# Side-chain chemistry at a minibinder interface with ribosomal protein bL21

A surface that mixes aliphatic and charged groups poses a double problem: a binder must cover the nonpolar side chains without stripping water from polar groups for which it offers no partner. The site examined here, on large ribosomal subunit protein bL21 from the Parcubacteria group, was of this kind, with strands rich in valine, isoleucine and leucine bordered by loops carrying acidic and basic residues.

Target sequence: MPIAVIKTGGKQYVVTAGKNLQIEKIEGNVGDKVVFETMLISDEKGENVEIGKPVLDNRVEGKIIKQARDRKIDIIKFKSKVRYKRINGHRQHHTQVEITKI

Starting minibinder, 76 residues: DLRFYYYFFVKFLRRERGDLYNLFGGRHPELFAAFDAAEPGGVPDETVADMFRAFKNDPELRRAFVRFIREHSLNQ

Predicted complex (target, then binder):
């Protein structure tokens, strides 16, 4: 089972094909194909490894399966000021993708 | 680039796999010393390039790194 390290939204993720991944929001609709900046591709045992300098081509592909909001910020503080600031600075949406090709 | 993964890989070897730390540190003494001296966000660009070159020339080091990243997901 090959693996890759991708970079998106300023973060790096270790992925395998068929894995679902929650990432920072990217533009697109459910079902859209996406291609990720790829830093490393390797077979399972590390015998055939490609390492970018600084990156490989955009090799890893995925499909958007959900556009959703992060629920972590549902912490309700009864101080109105904190709640007001949370509303004005709400978290960005998340995108779930399925990795389809490495 | 992969500098955070390189940094945590060397620290993992030092903390958890002293046998491999000594083996690879013996093969790459200046490189491992540079990672030991670095802070997580402060790995110099030349040190990153040196690790890339070490991976080209030392397949055992490279395989150990891939095993590390498979077993240890890093956030950010």
């Amino acid at each position: 089972m090959p693996i890759a390290v991708i970079k998106t939204g300023g973060k790096q993720y270790v992925v395998t094909a068929g894995k679902n991944l929650q990432i920072e929001k990217i533009e697109g609709n459910v079902g859209d194909k996406v291609v990720f900046e790829t830093m490393l591709i390797s077979d399972e045992k590390g015998e055939n490894v490609e390492i970018g300098k600084p990156v490989l081509d955009n090799r890893v592909e995925g499909k958007i399966i959900k556009q959703a909001r992060d629920r972590k910020i549902d912490i309700i503080k009864f101080k109105s000021k904190v709640r007001y600031k949370r509303i004005n600075g709400h978290r960005q949406h998340h995108t779930q993708v399925e990795i389809t090709k490495i | 680039d992969l500098r955070f993964y390189y940094y945590f890989f060397v620290k993992f070897l030092r903390r958890e796999r002293g046998d491999l730390y000594n083996l690879f540190g013996g093969r790459h003494p200046e490189l491992f010393a540079a990672f030991d001296a670095a802070e997580p966000g402060g790995v110099p660009d030349e040190t990153v390039a040196d690790m890339f070159r070490a991976f080209k020339n030392d397949p055992e080091l490279r395989r150990a790194f891939v095993r590390f990243i498979r077993e240890h997901s890093l956030n950010q």

All structures and changes in binding were predicted by computation, and none was measured experimentally. Each mutant was made from, and ranked against, the best design up to that point, called the reference. Residues named below belong to the binder unless assigned to the target.

1. The first mutant carried aspartate in place of Arg62 and threonine in place of Arg63, both in helix 5. Arg62 had rested against target Val49, and Arg63 against target Gly46 and Glu47. The modelled interaction got weaker, and the starting design remained the reference. The mutant could not be placed reliably on the target. Exchanging two positive charges for one negative charge beside an acidic target loop may have been responsible.

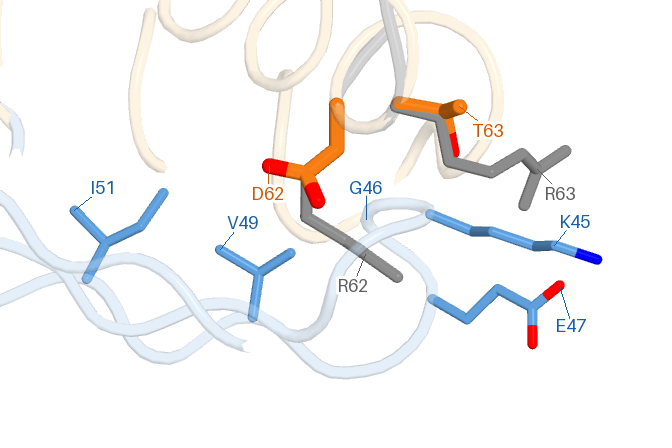
Aspartate in place of Arg62 and threonine in place of Arg63, overlaid on the earlier pose near target Gly46, Glu47 and Val49, with old side chains gray, new ones orange and target residues blue. These views use one predicted model apiece and draw its polar contacts as dashes; a bond that most other predictions lack is treated as absent in the text.

2. Helix 4 received threonine in place of Phe52 and glutamate in place of Lys56. Phe52 had touched target Ile51 and Lys53, whereas Lys56 had no consistent partner. The pair was computed to be favorable and entered the reference. Thr52 kept the contact with target Ile51, and Glu56 formed a salt bridge with target Lys53, although Val66 lost target Val49. Turning a like-charge pairing into an attraction was a plausible benefit, but this mutant alone could not apportion the gain.

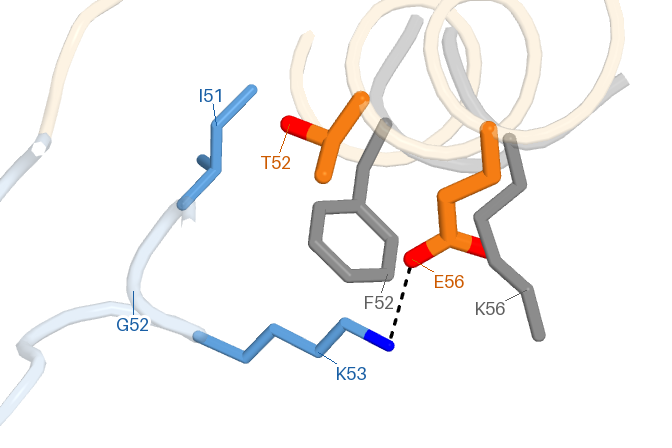
Threonine in place of Phe52 and glutamate in place of Lys56, with target Ile51, Gly52 and Lys53.

3. Lysine was restored in place of Glu56, the salt-bridge partner of target Lys53, while Thr52 stayed. The modelled interaction became far weaker, so glutamate was retained. No dependable binding geometry emerged. This single change showed that position 56 mattered greatly in the Thr52 background, probably because lysine both removed the bridge and brought two positive charges together.

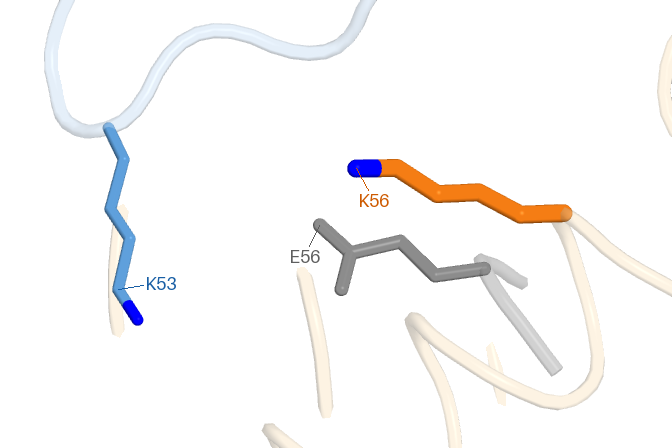
Lysine in place of Glu56, with target Lys53.

4. In the N-terminal loop, tyrosine was put in place of Asp1, which had made a backbone hydrogen bond to target Gln12. The change was computed to be unfavorable and was not kept. Tyr1 preserved that bond and added a contact with target Pro54, so the contacts did not explain the result.

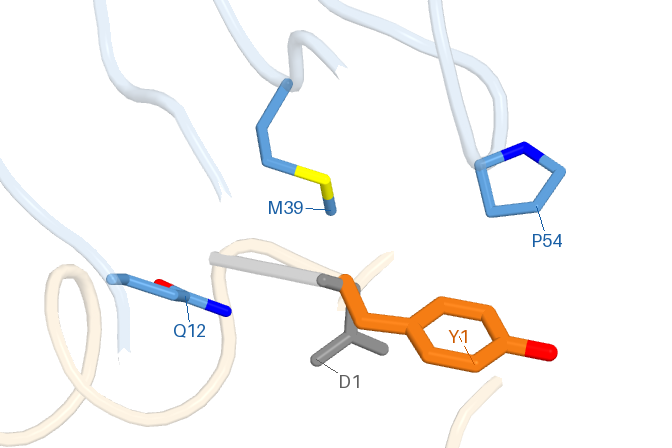
Tyrosine in place of Asp1, with target Gln12, Met39 and Pro54.

5. This mutant combined glutamine in place of Glu56, which had paired with target Lys53, and tyrosine in place of Phe65, which had met target Leu40 from helix 5. A much weaker modelled interaction resulted, leaving the reference unchanged. The binder's position became uncertain. Glutamine resembles glutamate in size but cannot form a salt bridge, and tyrosine may have brought a hydroxyl into nonpolar surroundings; either could have contributed.

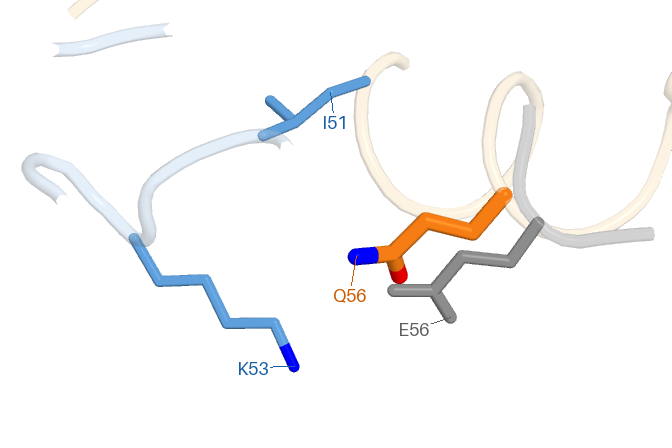
Glutamine in place of Glu56, with target Ile51 and Lys53.

6. Asparagine in place of Tyr5 was tested with lysine in place of Glu56. Tyr5, in helix 1, had lain across target Val5, Gln12 and Val14, while Glu56 had bridged to target Lys53. The combination was computed to be strongly unfavorable and was discarded. No reliable arrangement of the complex was obtained. Because Lys56 alone had already caused a large loss, the cost of removing the aromatic ring could not be judged.

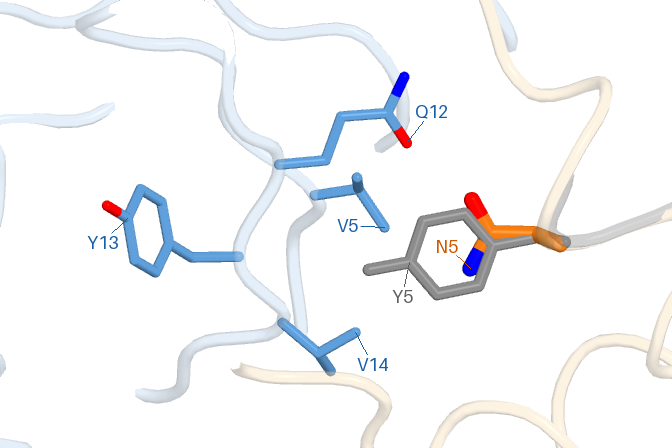
Asparagine in place of Tyr5, with target Val5, Gln12, Tyr13 and Val14.

7. The next mutant had tryptophan in place of Tyr6 and alanine in place of Ile69. Tyr6, in helix 1, had only grazed target Ile51; Ile69, in helix 5, had contacted target Ile3 and Leu40. The modelled interaction weakened, and neither change was kept. Trp6 found no stable partner, and Ala69 touched target Val14 instead of the former pair. Val66 gained target Ile3, while Thr52 lost target Ile51. Alanine may have covered the hydrophobic strands too sparsely, although the bulkier tryptophan could also have been at fault.

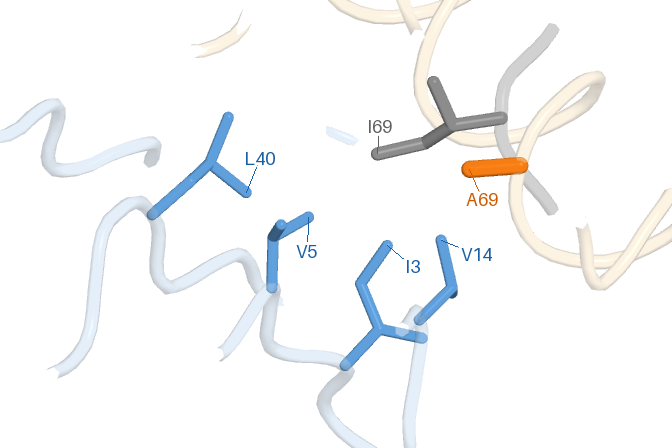
Alanine in place of Ile69, with target Ile3, Val5, Val14 and Leu40.

8. Tyrosine was introduced in place of Ser73, a helix 5 residue without a persistent target contact. The modelled interaction got stronger, and this mutant became the reference. Tyr73 lay against target Val14, which Ile69 and Leu74 now also reached, and Arg62 gained a hydrogen bond to the backbone of target Glu47. The ring probably completed a nonpolar cluster around the valine and helped to seat the helix.

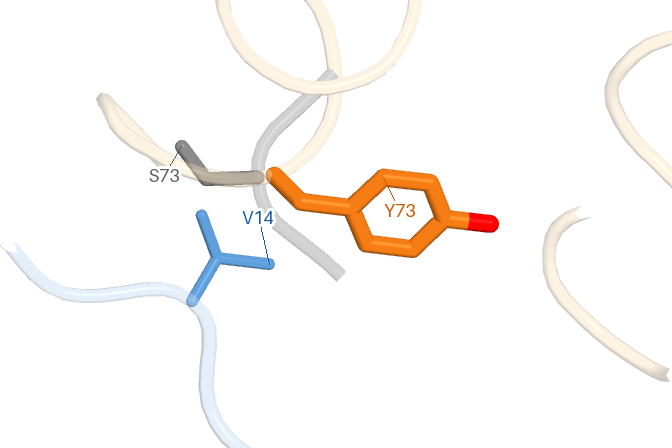
Tyrosine in place of Ser73, with target Val14.

9. Helix 5 was given isoleucine in place of Phe65 and leucine in place of Arg70. Phe65 had touched target Leu40; Arg70 had hydrogen-bonded to the backbone of target Met1 and lain along target Ile3 and Glu44. Computed to be highly unfavorable, the pair was dropped. Leu70 kept the latter contacts but not the bond, and Ile65 made no lasting contact. Phe55 gained target Val49, but Leu2 lost target Leu40, and Arg62 lost its bonds to the backbone of target Gly46 and Glu47. Such scattered losses suggested a shift of the binder, attributable to neither change alone.

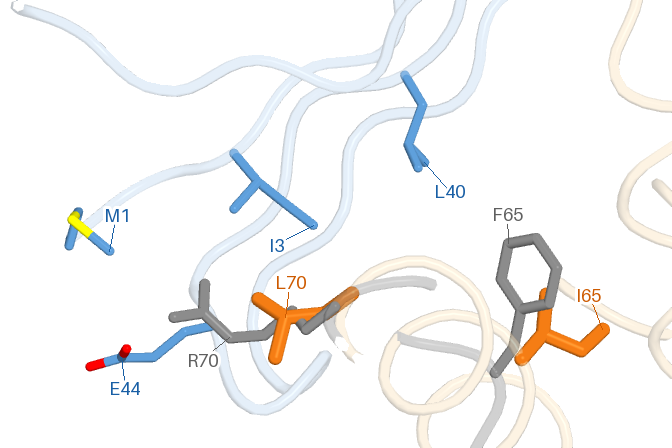
Isoleucine in place of Phe65 and leucine in place of Arg70, with target Met1, Ile3, Leu40 and Glu44.

10. Aspartate in place of Thr52 accompanied tryptophan in place of Tyr73. The old residues had contacted target Ile51 and Val14, respectively. The modelled interaction was far weaker, and the reference stood. Asp52 merely brushed target Ile51 and Lys53, whereas Trp73 still covered target Val14. Leu2 lost target Met39, and Arg62 again lost both bonds to the target backbone. A carboxylate probably suited the target isoleucine poorly, but the larger indole might equally have displaced helix 5.

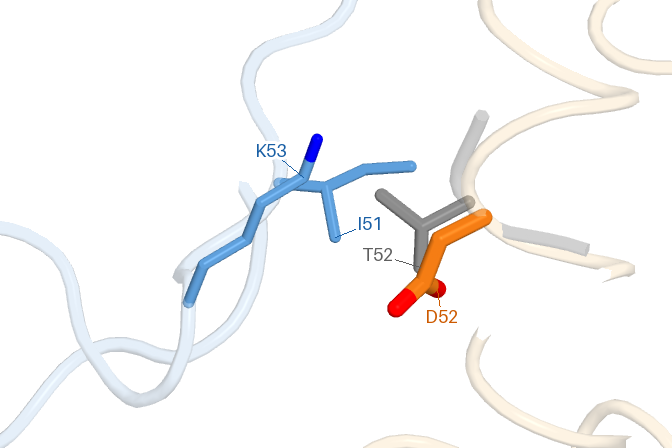
Aspartate in place of Thr52, with target Ile51 and Lys53.

11. This mutant carried glutamine in place of Arg70 and isoleucine in place of Leu74. Arg70 had engaged target Met1, Ile3 and Glu44, and Leu74, in the C-terminal loop, had spanned target Val14, Val15 and Thr16. The changes were computed to be very unfavorable and were set aside. Both new residues touched target Ile3; Gln70 bonded to the backbone of target Glu44, and Ile74 made a backbone hydrogen bond to target Lys19. These additions apparently failed to offset the loss of the leucine contacts, the bond to target Met1 and the bond from Arg62 to target Gly46.

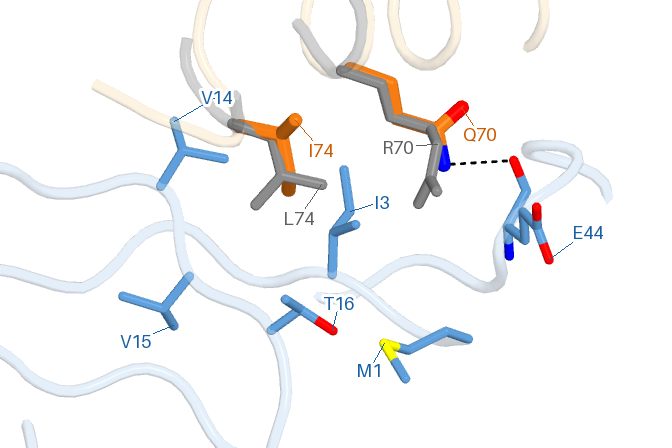
Glutamine in place of Arg70 and isoleucine in place of Leu74, with target Met1, Ile3, Val14, Val15, Thr16 and Glu44.

12. At the C terminus, tyrosine was put in place of Gln76, which had made only glancing contact with target Lys19. The modelled interaction got much weaker, and glutamine stayed. Tyr76 had no regular partner on the target, and the contacts offered little explanation for so large an effect.

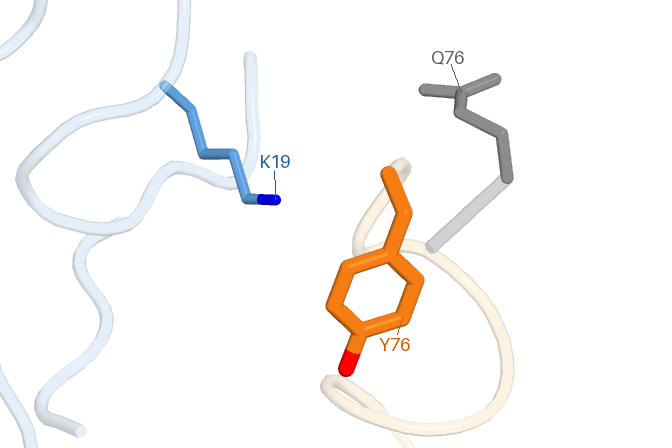
Tyrosine in place of Gln76 near target Lys19, with the earlier binder overlaid on the mutant's pose.

13. Phenylalanine in place of Tyr5 was combined with isoleucine in place of Val66. Tyr5 had covered target Val5, Gln12 and Val14, and Val66, in helix 5, had met target Ser42 and Gly46. The modelled interaction was essentially unchanged, so the reference was retained. Phe5 kept the same partners, suggesting that those contacts depended on the ring more than the hydroxyl. Ile66 additionally reached target Ile3, Leu40 and Val49, while Phe65 lost target Leu40. The changes may each have been neutral or may have cancelled.

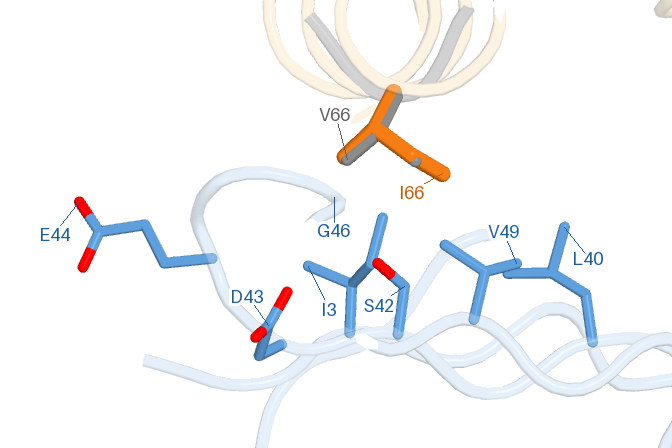
Isoleucine in place of Val66, with target Ile3, Leu40, Ser42, Gly46 and Val49.

14. Aspartate in place of Arg62 was next examined alone. The arginine had hydrogen-bonded to the backbone of target Gly46 and Glu47 and leaned on target Val49. The change was computed to be strongly unfavorable and was rejected. The binder had no well-defined placement. Aspartate is short and cannot donate hydrogen bonds to backbone carbonyls, and its charge was probably repelled by the acidic loop, consistent with the first mutant.

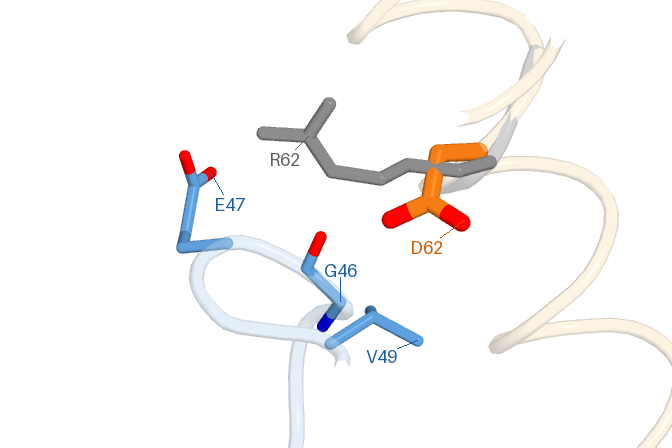
Aspartate in place of Arg62, overlaid on the earlier pose with target Gly46, Glu47 and Val49.

15. The C-terminal loop received phenylalanine in place of Leu74, which had extended over target Val14, Val15 and Thr16. A weaker modelled interaction followed, and leucine was kept. Phe74 touched only target Thr16. Like isoleucine earlier, it missed both valines, suggesting that shape mattered here as well as hydrophobicity.

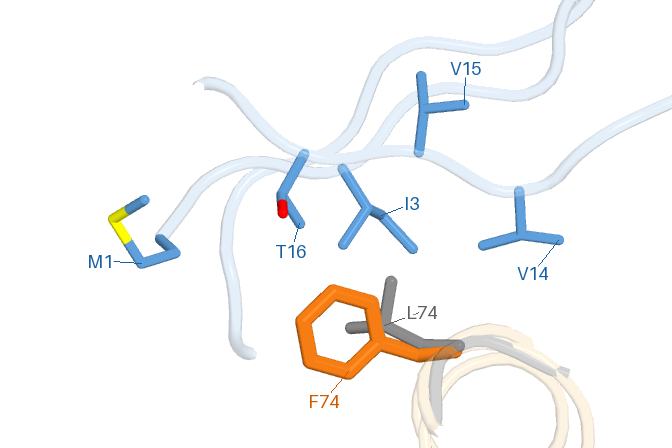
Phenylalanine in place of Leu74, with target Val14, Val15 and Thr16.

16. Isoleucine in place of Val66 was paired with leucine in place of Ile69, about one turn along helix 5. Val66 had contacted target Ser42 and Gly46, and Ile69 target Ile3 and Val14. Together they were computed to be favorable, and both entered the reference. Ile66 added target Leu40 and Val49, while Leu69 kept its predecessor's partners. Arg62 lost its bond to target Glu47, and Phe65 its contact with target Leu40. A closer joint fit to the strands was the likely explanation, but Ile66 had brought no net gain alongside Phe5, and neither change was tested alone.

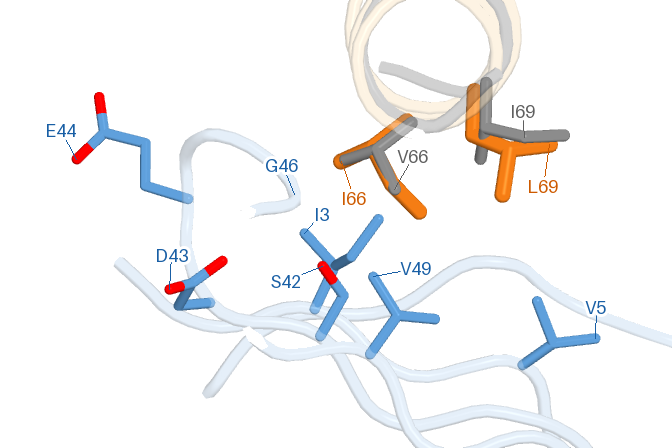
Isoleucine in place of Val66 and leucine in place of Ile69, with target Ile3, Val5, Ser42, Gly46 and Val49.

17. Alanine in place of Arg63 was tested with leucine in place of Arg70. Arg63 had rested on target Gly46, while Arg70 had bonded to the backbone of target Met1 and touched target Ile3 and Glu44. The modelled interaction got weaker, and both arginines were retained. Ala63 scarcely reached target Lys45 and Gly46; Leu70 kept target Ile3 and Glu44 but lacked the hydrogen bond. That loss, or the reduced positive charge beside the acidic loop, may have accounted for the result.

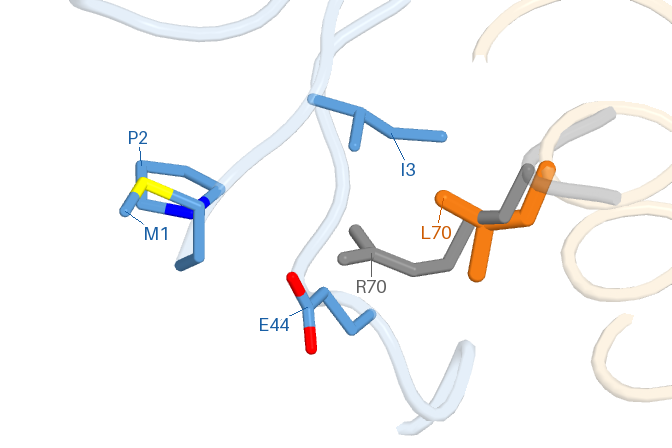
Leucine in place of Arg70, with target Met1, Pro2, Ile3 and Glu44.

The best design overall was mutant 16, which differed from the start by Thr52, Glu56, Ile66, Leu69 and Tyr73. Its modelled interaction was far stronger than that of the starting design, and its interface was predicted with confidence.

Final sequence: DLRFYYYFFVKFLRRERGDLYNLFGGRHPELFAAFDAAEPGGVPDETVADMTRAFENDPELRRAFIRFLREHYLNQ

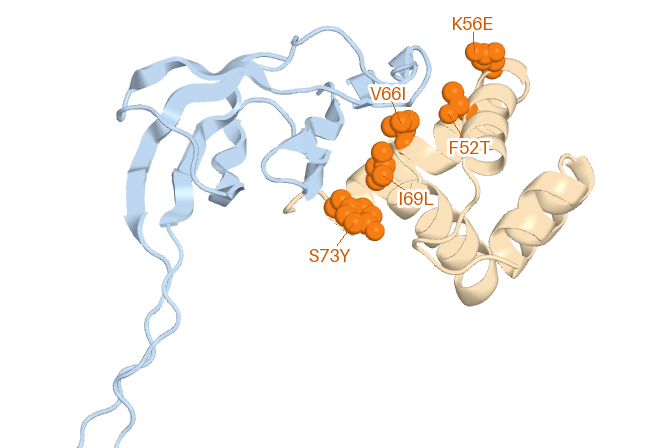
The whole final complex, with the target pale blue, the binder pale orange and the side chains that differ from the start as orange spheres.

Taken together, the predictions favored closely fitted nonpolar cover for the target's strands. Tyr5, Leu69, Tyr73 and Leu74 gathered around target Val14, Ile66 reached target Leu40 and Val49, and Leu2, Thr52 and Phe55 met target Ile51. The preferred designs had aromatic rings at positions 5 and 73, isoleucine and leucine together at 66 and 69, and leucine at 74. Around this core, the predictions favored complementary polar groups: glutamate at 56 opposite target Lys53, arginine at 62 bonding to the backbone of the acidic loop and, on the evidence of paired changes only, arginine at 70 reaching target Met1.

The changes most clearly disfavored were charge reversals at 56 and 62, phenylalanine at 74 and tyrosine at either terminus. Aspartate at 52 and alanine at 69 were also suspect, though never isolated. Added bulk or extra contacts did not suffice, and the predictions favored larger side chains where they fitted the hydrophobic strands while leaving the charged residues engaged with the target.